# Nanobody design against an Acinetobacter GyrI-like protein

The target is a GyrI-like small molecule binding domain-containing protein from Acinetobacter.

Target sequence: MQFKTPVTIVGAKPVDFKDDKTGRHYDYVTLYVEMPLDQSQGKNWGNAIEVFKWLDHTNIEKLKTLKAPLKCEMLVEAVSTGKETNLVCLDVYLPQAKPA

Starting nanobody, numbered sequentially: QVQLVETGGGLVQAGGSLRLSCAASGRTSGINVIAWFRQAPGTEREFVALIFWPGEAFYADSVKGRFVISRDNDKNMAYLQMNSLKSEDTAIYYCGALRRLGAGNLNSADRYDYWGQGTQVTVSS

In silico complex, binder last:
């Protein structure tokens, strides 16, 4: 199941790397996303940084006219290993970008 | 603020069933995740199940296939149907709620913003 959540992107870098030994192409933007720590008990301070992959690497171009930190929406999906349930990024919805 | 109240706990024989309820009140809009945790004496709170507001649910391996979490967003209720209960299911069951999705593992109790007082479930052999 997929759903949108508000995020703050604080940084990004493109990854476009072909591994000649395995034939794999690593092709995404690494997103550094600020997410809140729980503040309800007053014990935690500040925010955490979570790392997401946003396919493909050419999406870095969509950020060139925008400034970090950037508030936007991310399309996410929950994935469970049985011991952990974590969010993965499927897409990012950016505000109006200068280049079309 | 959000207040959570658990009900439905009690004494049940092994193999039996119970249905727990979690009633949310206050500023309930925007609650993204409701989860059940449990705590036996001398242990930390253990993840049982969680459910996202669209309805997708995830379970601890120890309860998968026996427990079903559900939620009614219109009534601000969440439920834990517990079937085929075992003595190791004996614990205080807590309902937790998360308004904003945050960093880290959603199976961790420290992710949740609000907690109820708990309801005791005792499974006799």
């Amino acid at each position: 199941m997929q759903f949108k959540t508000p995020v703050t992107i604080v940084g990004a870098k493109p990854v476009d790397f072909k591994d000649d030994k395995t034939g794999r192409h690593y092709d995404y933007v690494t997103l550094y996303v600020e997410m809140p720590l729980d503040q309800s008990q007053g014990k935690n301070w500040g925010n955490a940084i979570e790392v997401f992959k946003w396919l493909d690497h050419t999406n870095i171009e969509k950020l060139k006219t925008l400034k970090a930190p950037l508030k936007c929406e991310m399309l996410v999906e929950a994935v469970s290993t049985g011991k952990e349930t974590n969010l993965v990024c499927l897409d990012v919805y950016l505000p109006q970008a200068k280049p079309a | 603020q959000v207040q959570l109240v658990e009900t439905g706990g009690g004494l049940v024989q092994a193999g039996g069933s119970l249905r727990l309820s979690c009633a949310a009140s206050g500023r309930t809009s925007g609650i993204n995740v409701i989860a059940w945790f449990r705590q036996a004496p001398g242990t930390e709170r253990e993840f049982v199940a969680l459910i996202f507001w669209p309805g997708e649910a995830f379970y601890a391996d120890s309860v998968k296939g026996r427990f079903v979490i559900s939620r009614d967003n219109d009534k601000n209720m969440a439920y834990l149907q517990m079937n085929s209960l075992k003595s190791e299911d004996t614990a205080i069951y807590y309902c937790g709620a998360l308004r904003r999705l945050g960093a880290g593992n959603l199976n961790s109790a420290d992710r949740y913003d609000y907690w109820g007082q708990g309801t005791q479930v005792t499974v006799s052999s």

Every structure here, and every gain, loss or tie in binding, is computed rather than measured.

## The binder's CDR loops

Do N105Y and D110G, both in CDR3, leave predicted binding unchanged? No, it goes down. They swap an amide for an aromatic ring and remove a negative charge. Neither this mutant nor the starting design, our first template, docks reliably, so contacts cannot explain the drop.

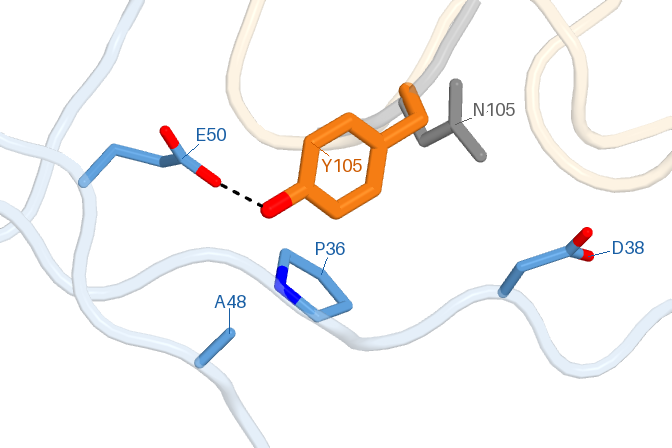
N105Y near target P36, D38, A48 and E50, with the old binder overlaid on the new pose (old side chain gray, new orange, target blue). Throughout, dashed lines are the polar contacts of just the one model drawn; some don't hold up in repeat predictions, and the text doesn't count them.

With L50F, P54S and E56W in CDR2 and D113L in CDR3, should the binder hold more or less tightly than the template? Less tightly, by prediction. Two acids give way to hydrophobic side chains, but no clear binding mode emerges.

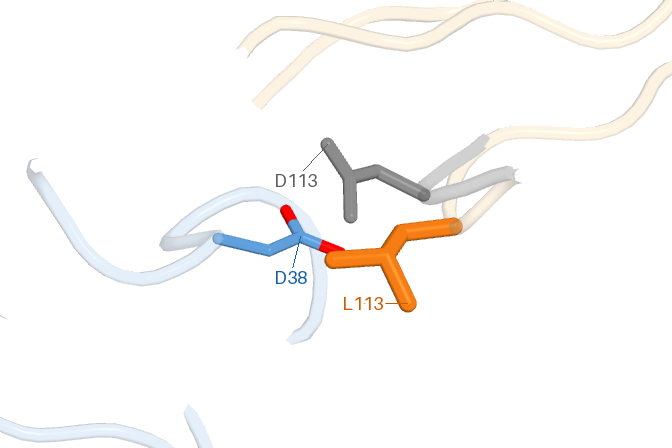
D113L and target D38, with the old binder overlaid on the new pose.

Suppose CDR2 takes P54V and F58L, and CDR3 takes L101F and Y112F. Is binding predicted to drop? Yes. This mostly reshapes side chains that are already hydrophobic, and the binder's placement remains uncertain.

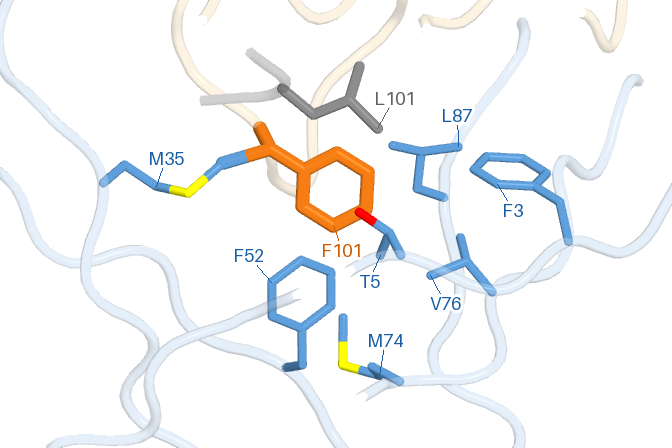
L101F with target F3, T5, M35, F52 and L87.

Is a CDR3 carrying L106G, D110Y, R111K and Y112L better, worse or tied? Worse, as modelled. Glycine may loosen the loop, but there is no trustworthy complex to check that against.

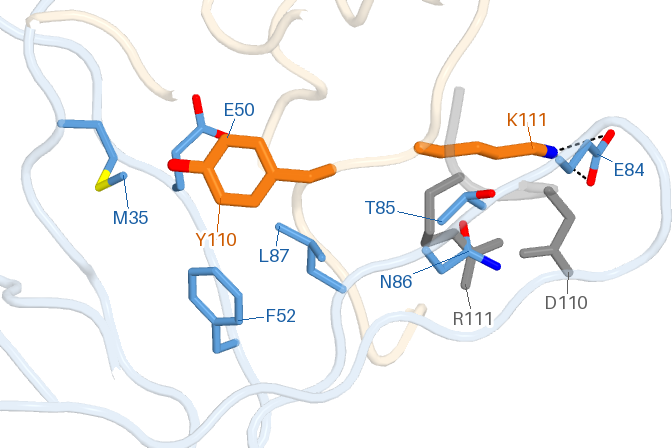
D110Y and R111K near target M35, E50, F52 and E84–L87, with the old binder overlaid on the new pose.

Do N32Q and V33I in CDR1, F58V in CDR2 and R111E in CDR3 leave predicted binding unchanged? Yes, roughly, despite the charge reversal at 111. Docking is still unresolved, and the template stays.

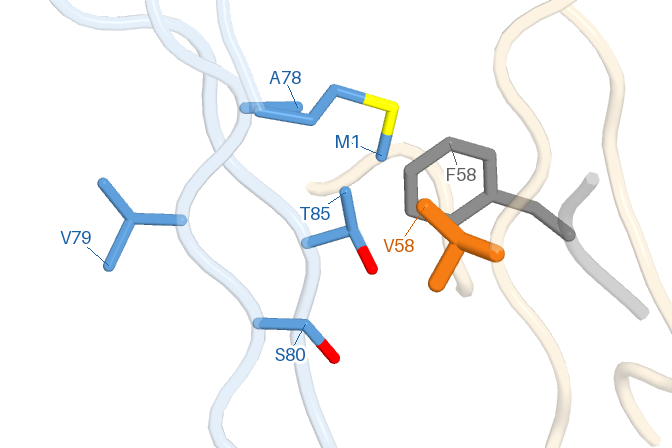
F58V with target M1, A78, V79, S80 and T85.

Does A103S alone, in CDR3, make for a tighter or looser grip? The predicted grip is about the same. Serine adds a hydroxyl, but no dependable partner for it can be identified.

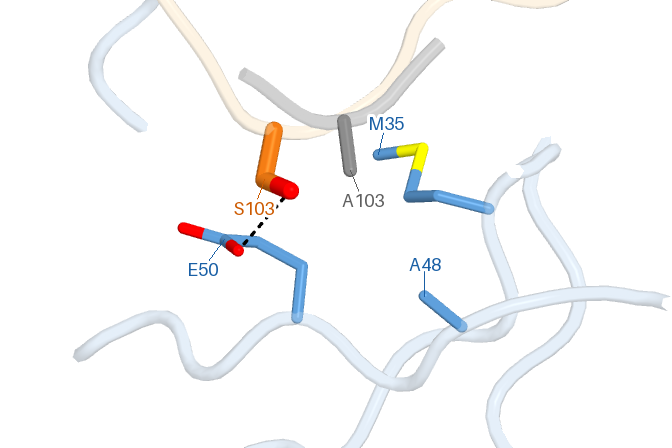
A103S with target M35, A48 and E50.

If F58V comes alone, is binding predicted to fall? No, it stays about level. Without a settled interface, losing this CDR2 ring says little about its possible value.

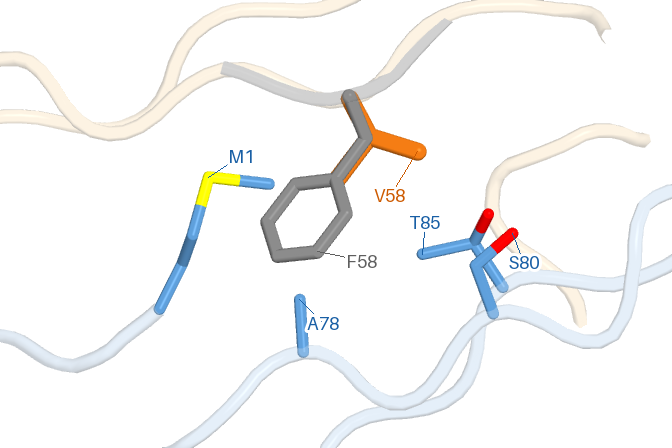
F58V near target M1, A78, S80 and T85, with the old binder overlaid on the new pose.

How does a mutant with F52I and G55A in CDR2, plus L101H and A103I in CDR3, rank? Worse in prediction. Position 101 becomes more polar and 103 bulkier, but the orientation is too uncertain to blame either.

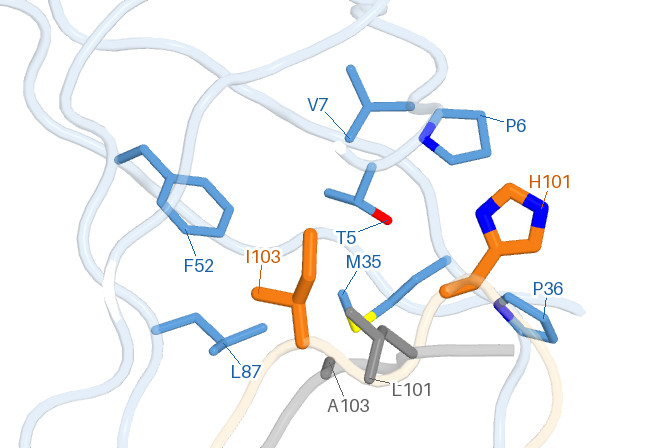
L101H and A103I among target T5–V7, M35, P36, F52 and L87.

## The middle of CDR3

Is computed binding unchanged by L101N, G104R, N107Y and Y112I? No, it declines. A leucine turns polar and a flexible glycine gains a long, charged side chain, again with no credible docking to interpret.

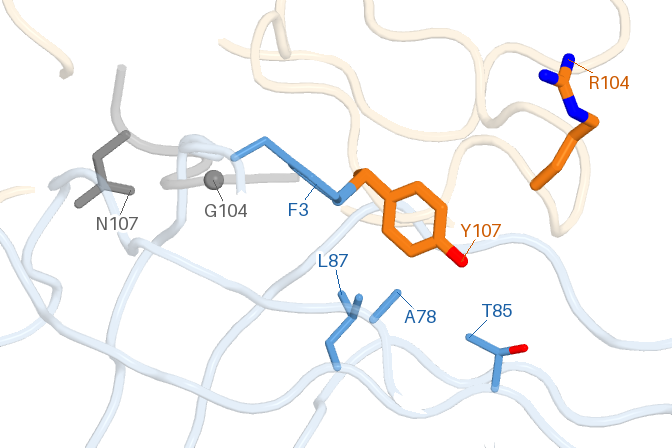
N107Y and G104R near target F3, A78, T85 and L87, with the old binder overlaid on the new pose.

Would P54G in CDR2, with A103P in CDR3, bind more or less strongly? Less strongly, the prediction says. Proline removes a backbone hydrogen-bond donor at 103 while glycine frees CDR2, though neither can be tied to a contact. The starting design is still the template.

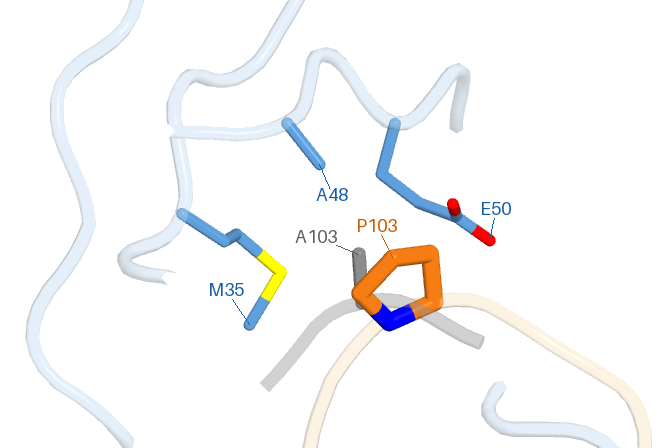
A103P with target M35, A48 and E50.

Assume G102T and N107H are introduced. Is binding predicted to drop? No, it rises, and a defined interface appears. The binder's T102 hydrogen-bonds to target E50. Its H107 rests against target K83, E84 and T85, hydrogen-bonding to T85 and the K83 backbone.

Threonine offers the acid a hydroxyl that glycine lacks, while histidine combines a flat packing surface with polar nitrogens. Together they plausibly anchor the loop, though their shares cannot be separated. This mutant becomes the template.

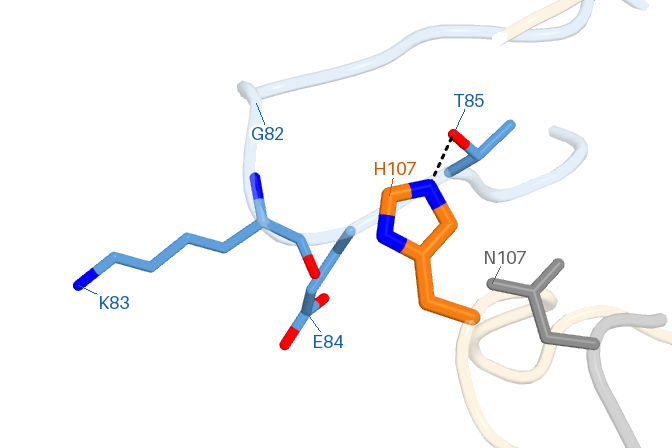
N107H with target G82, K83, E84 and T85.

Does L101I come out better, worse or tied? Better, by computation. The binder's leucine lies against target T5, M35 and L87, and isoleucine keeps these contacts while adding target F52. The two are equal in size, so branching nearer the backbone probably fits this largely hydrophobic patch more closely. I101 joins the template.

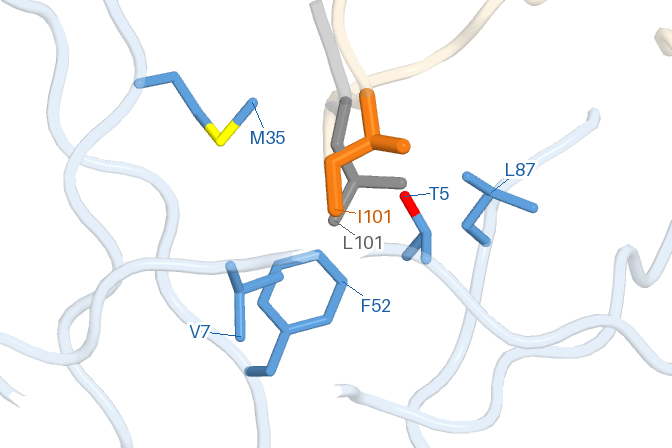
L101I among target T5, V7, M35, F52 and L87.

## The flanks of CDR3 and the neighboring loops

Do R100F, R111K, D113T and Y114N in CDR3 leave predicted binding where it is? No, it falls. The binder's R100 packs against target M35 and forms a salt bridge with E50; phenylalanine gives up both and meets P6 instead. N114 only grazes target D38, where tyrosine both packed and hydrogen-bonded. T113 also loosens its contact with D38, and K111 loses a marginal one with E50.

Elsewhere, binder N32 gains target F3 and T5, and I101 gains V7, while A103 loses a backbone hydrogen bond to N86. Leaving both target acids less well partnered may outweigh the gains. The template stands.

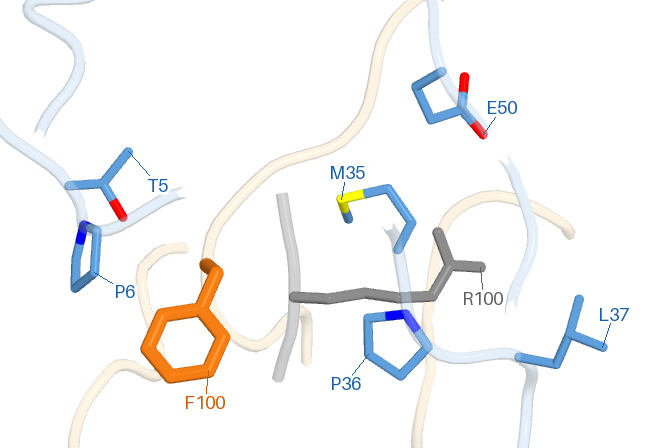
R100F with target T5, P6, M35, P36, L37 and E50.

Does F52L in CDR2, with L98R, A103S and D113G in CDR3, give a stronger or weaker binder? A stronger one is predicted. L98 has no lasting target contact, but R98 forms a salt bridge with target E50, taking over from R100, which now also packs against P36. S103 keeps alanine's backbone bond to E50 and its packing with target F52. It loses the bond to N86 but adds hydrogen bonds to E50 and the V51 backbone.

The binder's L52 only brushes target F3, A78 and L87, where its ring packed. G113 retreats from target D38, perhaps easing repulsion between acids. Binder Y114 trades its D38 hydrogen bond for one to the Q39 backbone, L106 gains T85, and Q1 loses S40.

The richer network around E50 is a likely source of the gain. Since A103S alone was a tie earlier, any benefit from it seems to depend on its surroundings. All four replacements enter the template.

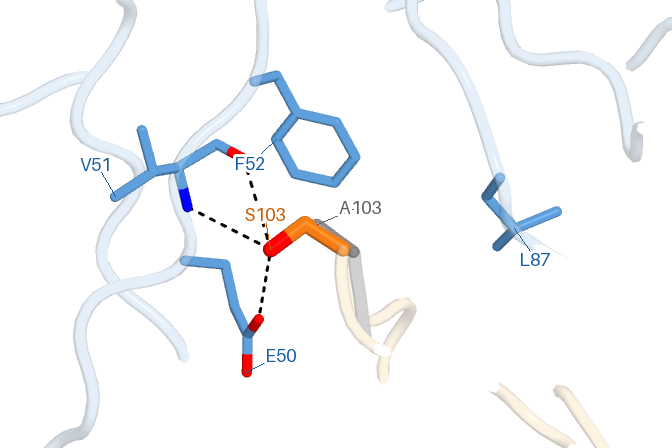
A103S with target E50, V51, F52 and L87.

Suppose we add N32Q and I34V in CDR1, W53R in CDR2 and S108D in CDR3. Is binding predicted to drop? No, it improves. The longer Q32 packs against target F3, which asparagine only skimmed, while R53 gives up tryptophan's contact with that ring. Positions 34 and 108 make no steady target contact before or after. Binder L106 gains target L87, and G104 loses a backbone bond to N86. These trades do not clearly explain the improvement, but the whole set is carried forward.

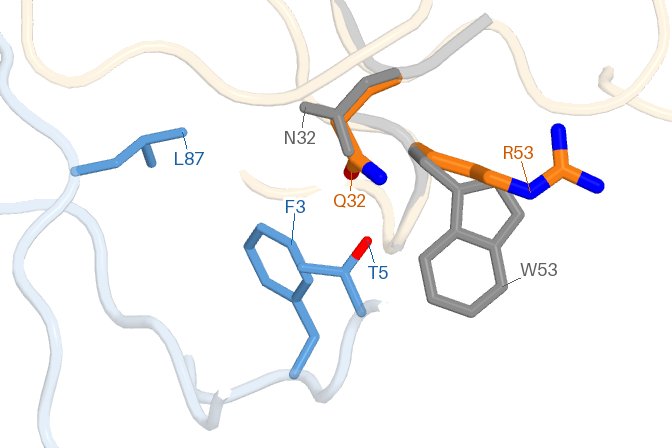
N32Q and W53R with target F3, T5 and L87.

Is F58N in CDR2, with R99Y, G104L and R111I in CDR3, better, worse or tied? Far worse in prediction, and the defined binding mode is lost. In the template, F58 covers target A78, S80 and T85, and the R99 backbone hydrogen-bonds to D38. G104 lightly touches target E50, T85 and N86, and R111 grazes E50.

Asparagine may be a poor substitute for the ring, leucine may crowd the loop, and losing two arginines may weaken attraction to the target's acids. No single cause is isolated, and the template is kept.

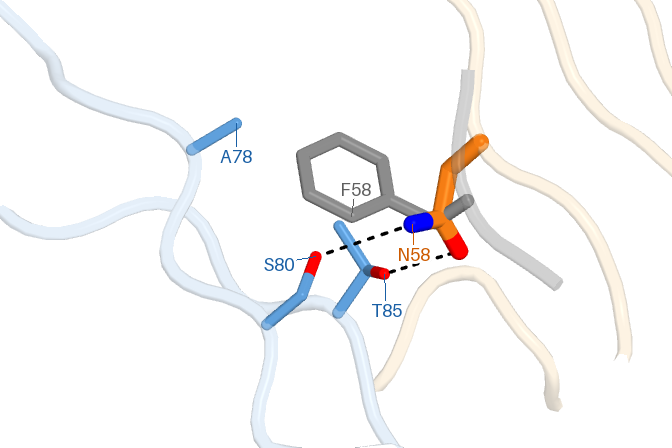
F58N with target A78, S80 and T85.

## The whole interface

The best design carries N32Q, I34V, F52L, W53R, L98R, L101I, G102T, A103S, N107H, S108D and D113G. It is predicted to bind far better than the start, with a confidently modelled interface.

Final sequence: QVQLVETGGGLVQAGGSLRLSCAASGRTSGIQVVAWFRQAPGTEREFVALILRPGEAFYADSVKGRFVISRDNDKNMAYLQMNSLKSEDTAIYYCGARRRITSGNLHDADRYGYWGQGTQVTVSS

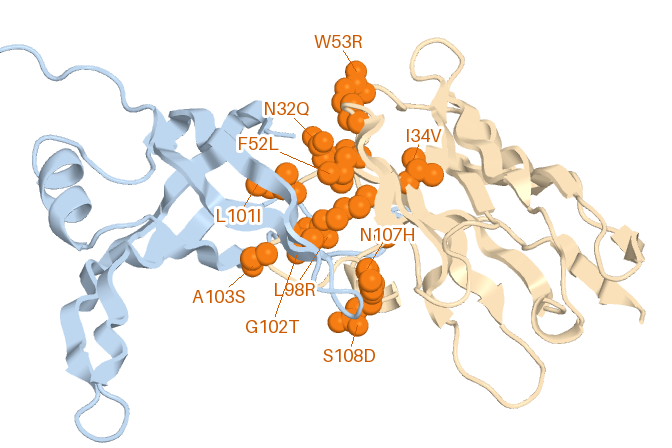
The final complex, with the target pale blue, the binder pale orange and side chains that differ from the start as orange spheres.

The predictions favor a CDR3 that surrounds target E50 with an arginine and small hydroxyl side chains, here R98, T102 and S103. Beside them, isoleucine at 101 suits the patch of target F3, T5, M35, F52 and L87, and it is the only retained replacement whose benefit is shown alone. Binder N105, L106 and H107 follow the target's K83–L87 stretch with packing and hydrogen bonds.

Around that core, binder F58 covers target A78, S80 and T85, while Q32, P54 and E56 meet M1 and F3. Binder R99, R100 and Y114 hold target M35, P36 and D38–S40.

On evidence from combined replacements, the predictions argue against leaving E50 without a positive partner, swapping the rings at binder 58 or 114 for asparagine, or putting a bulky side chain at 104.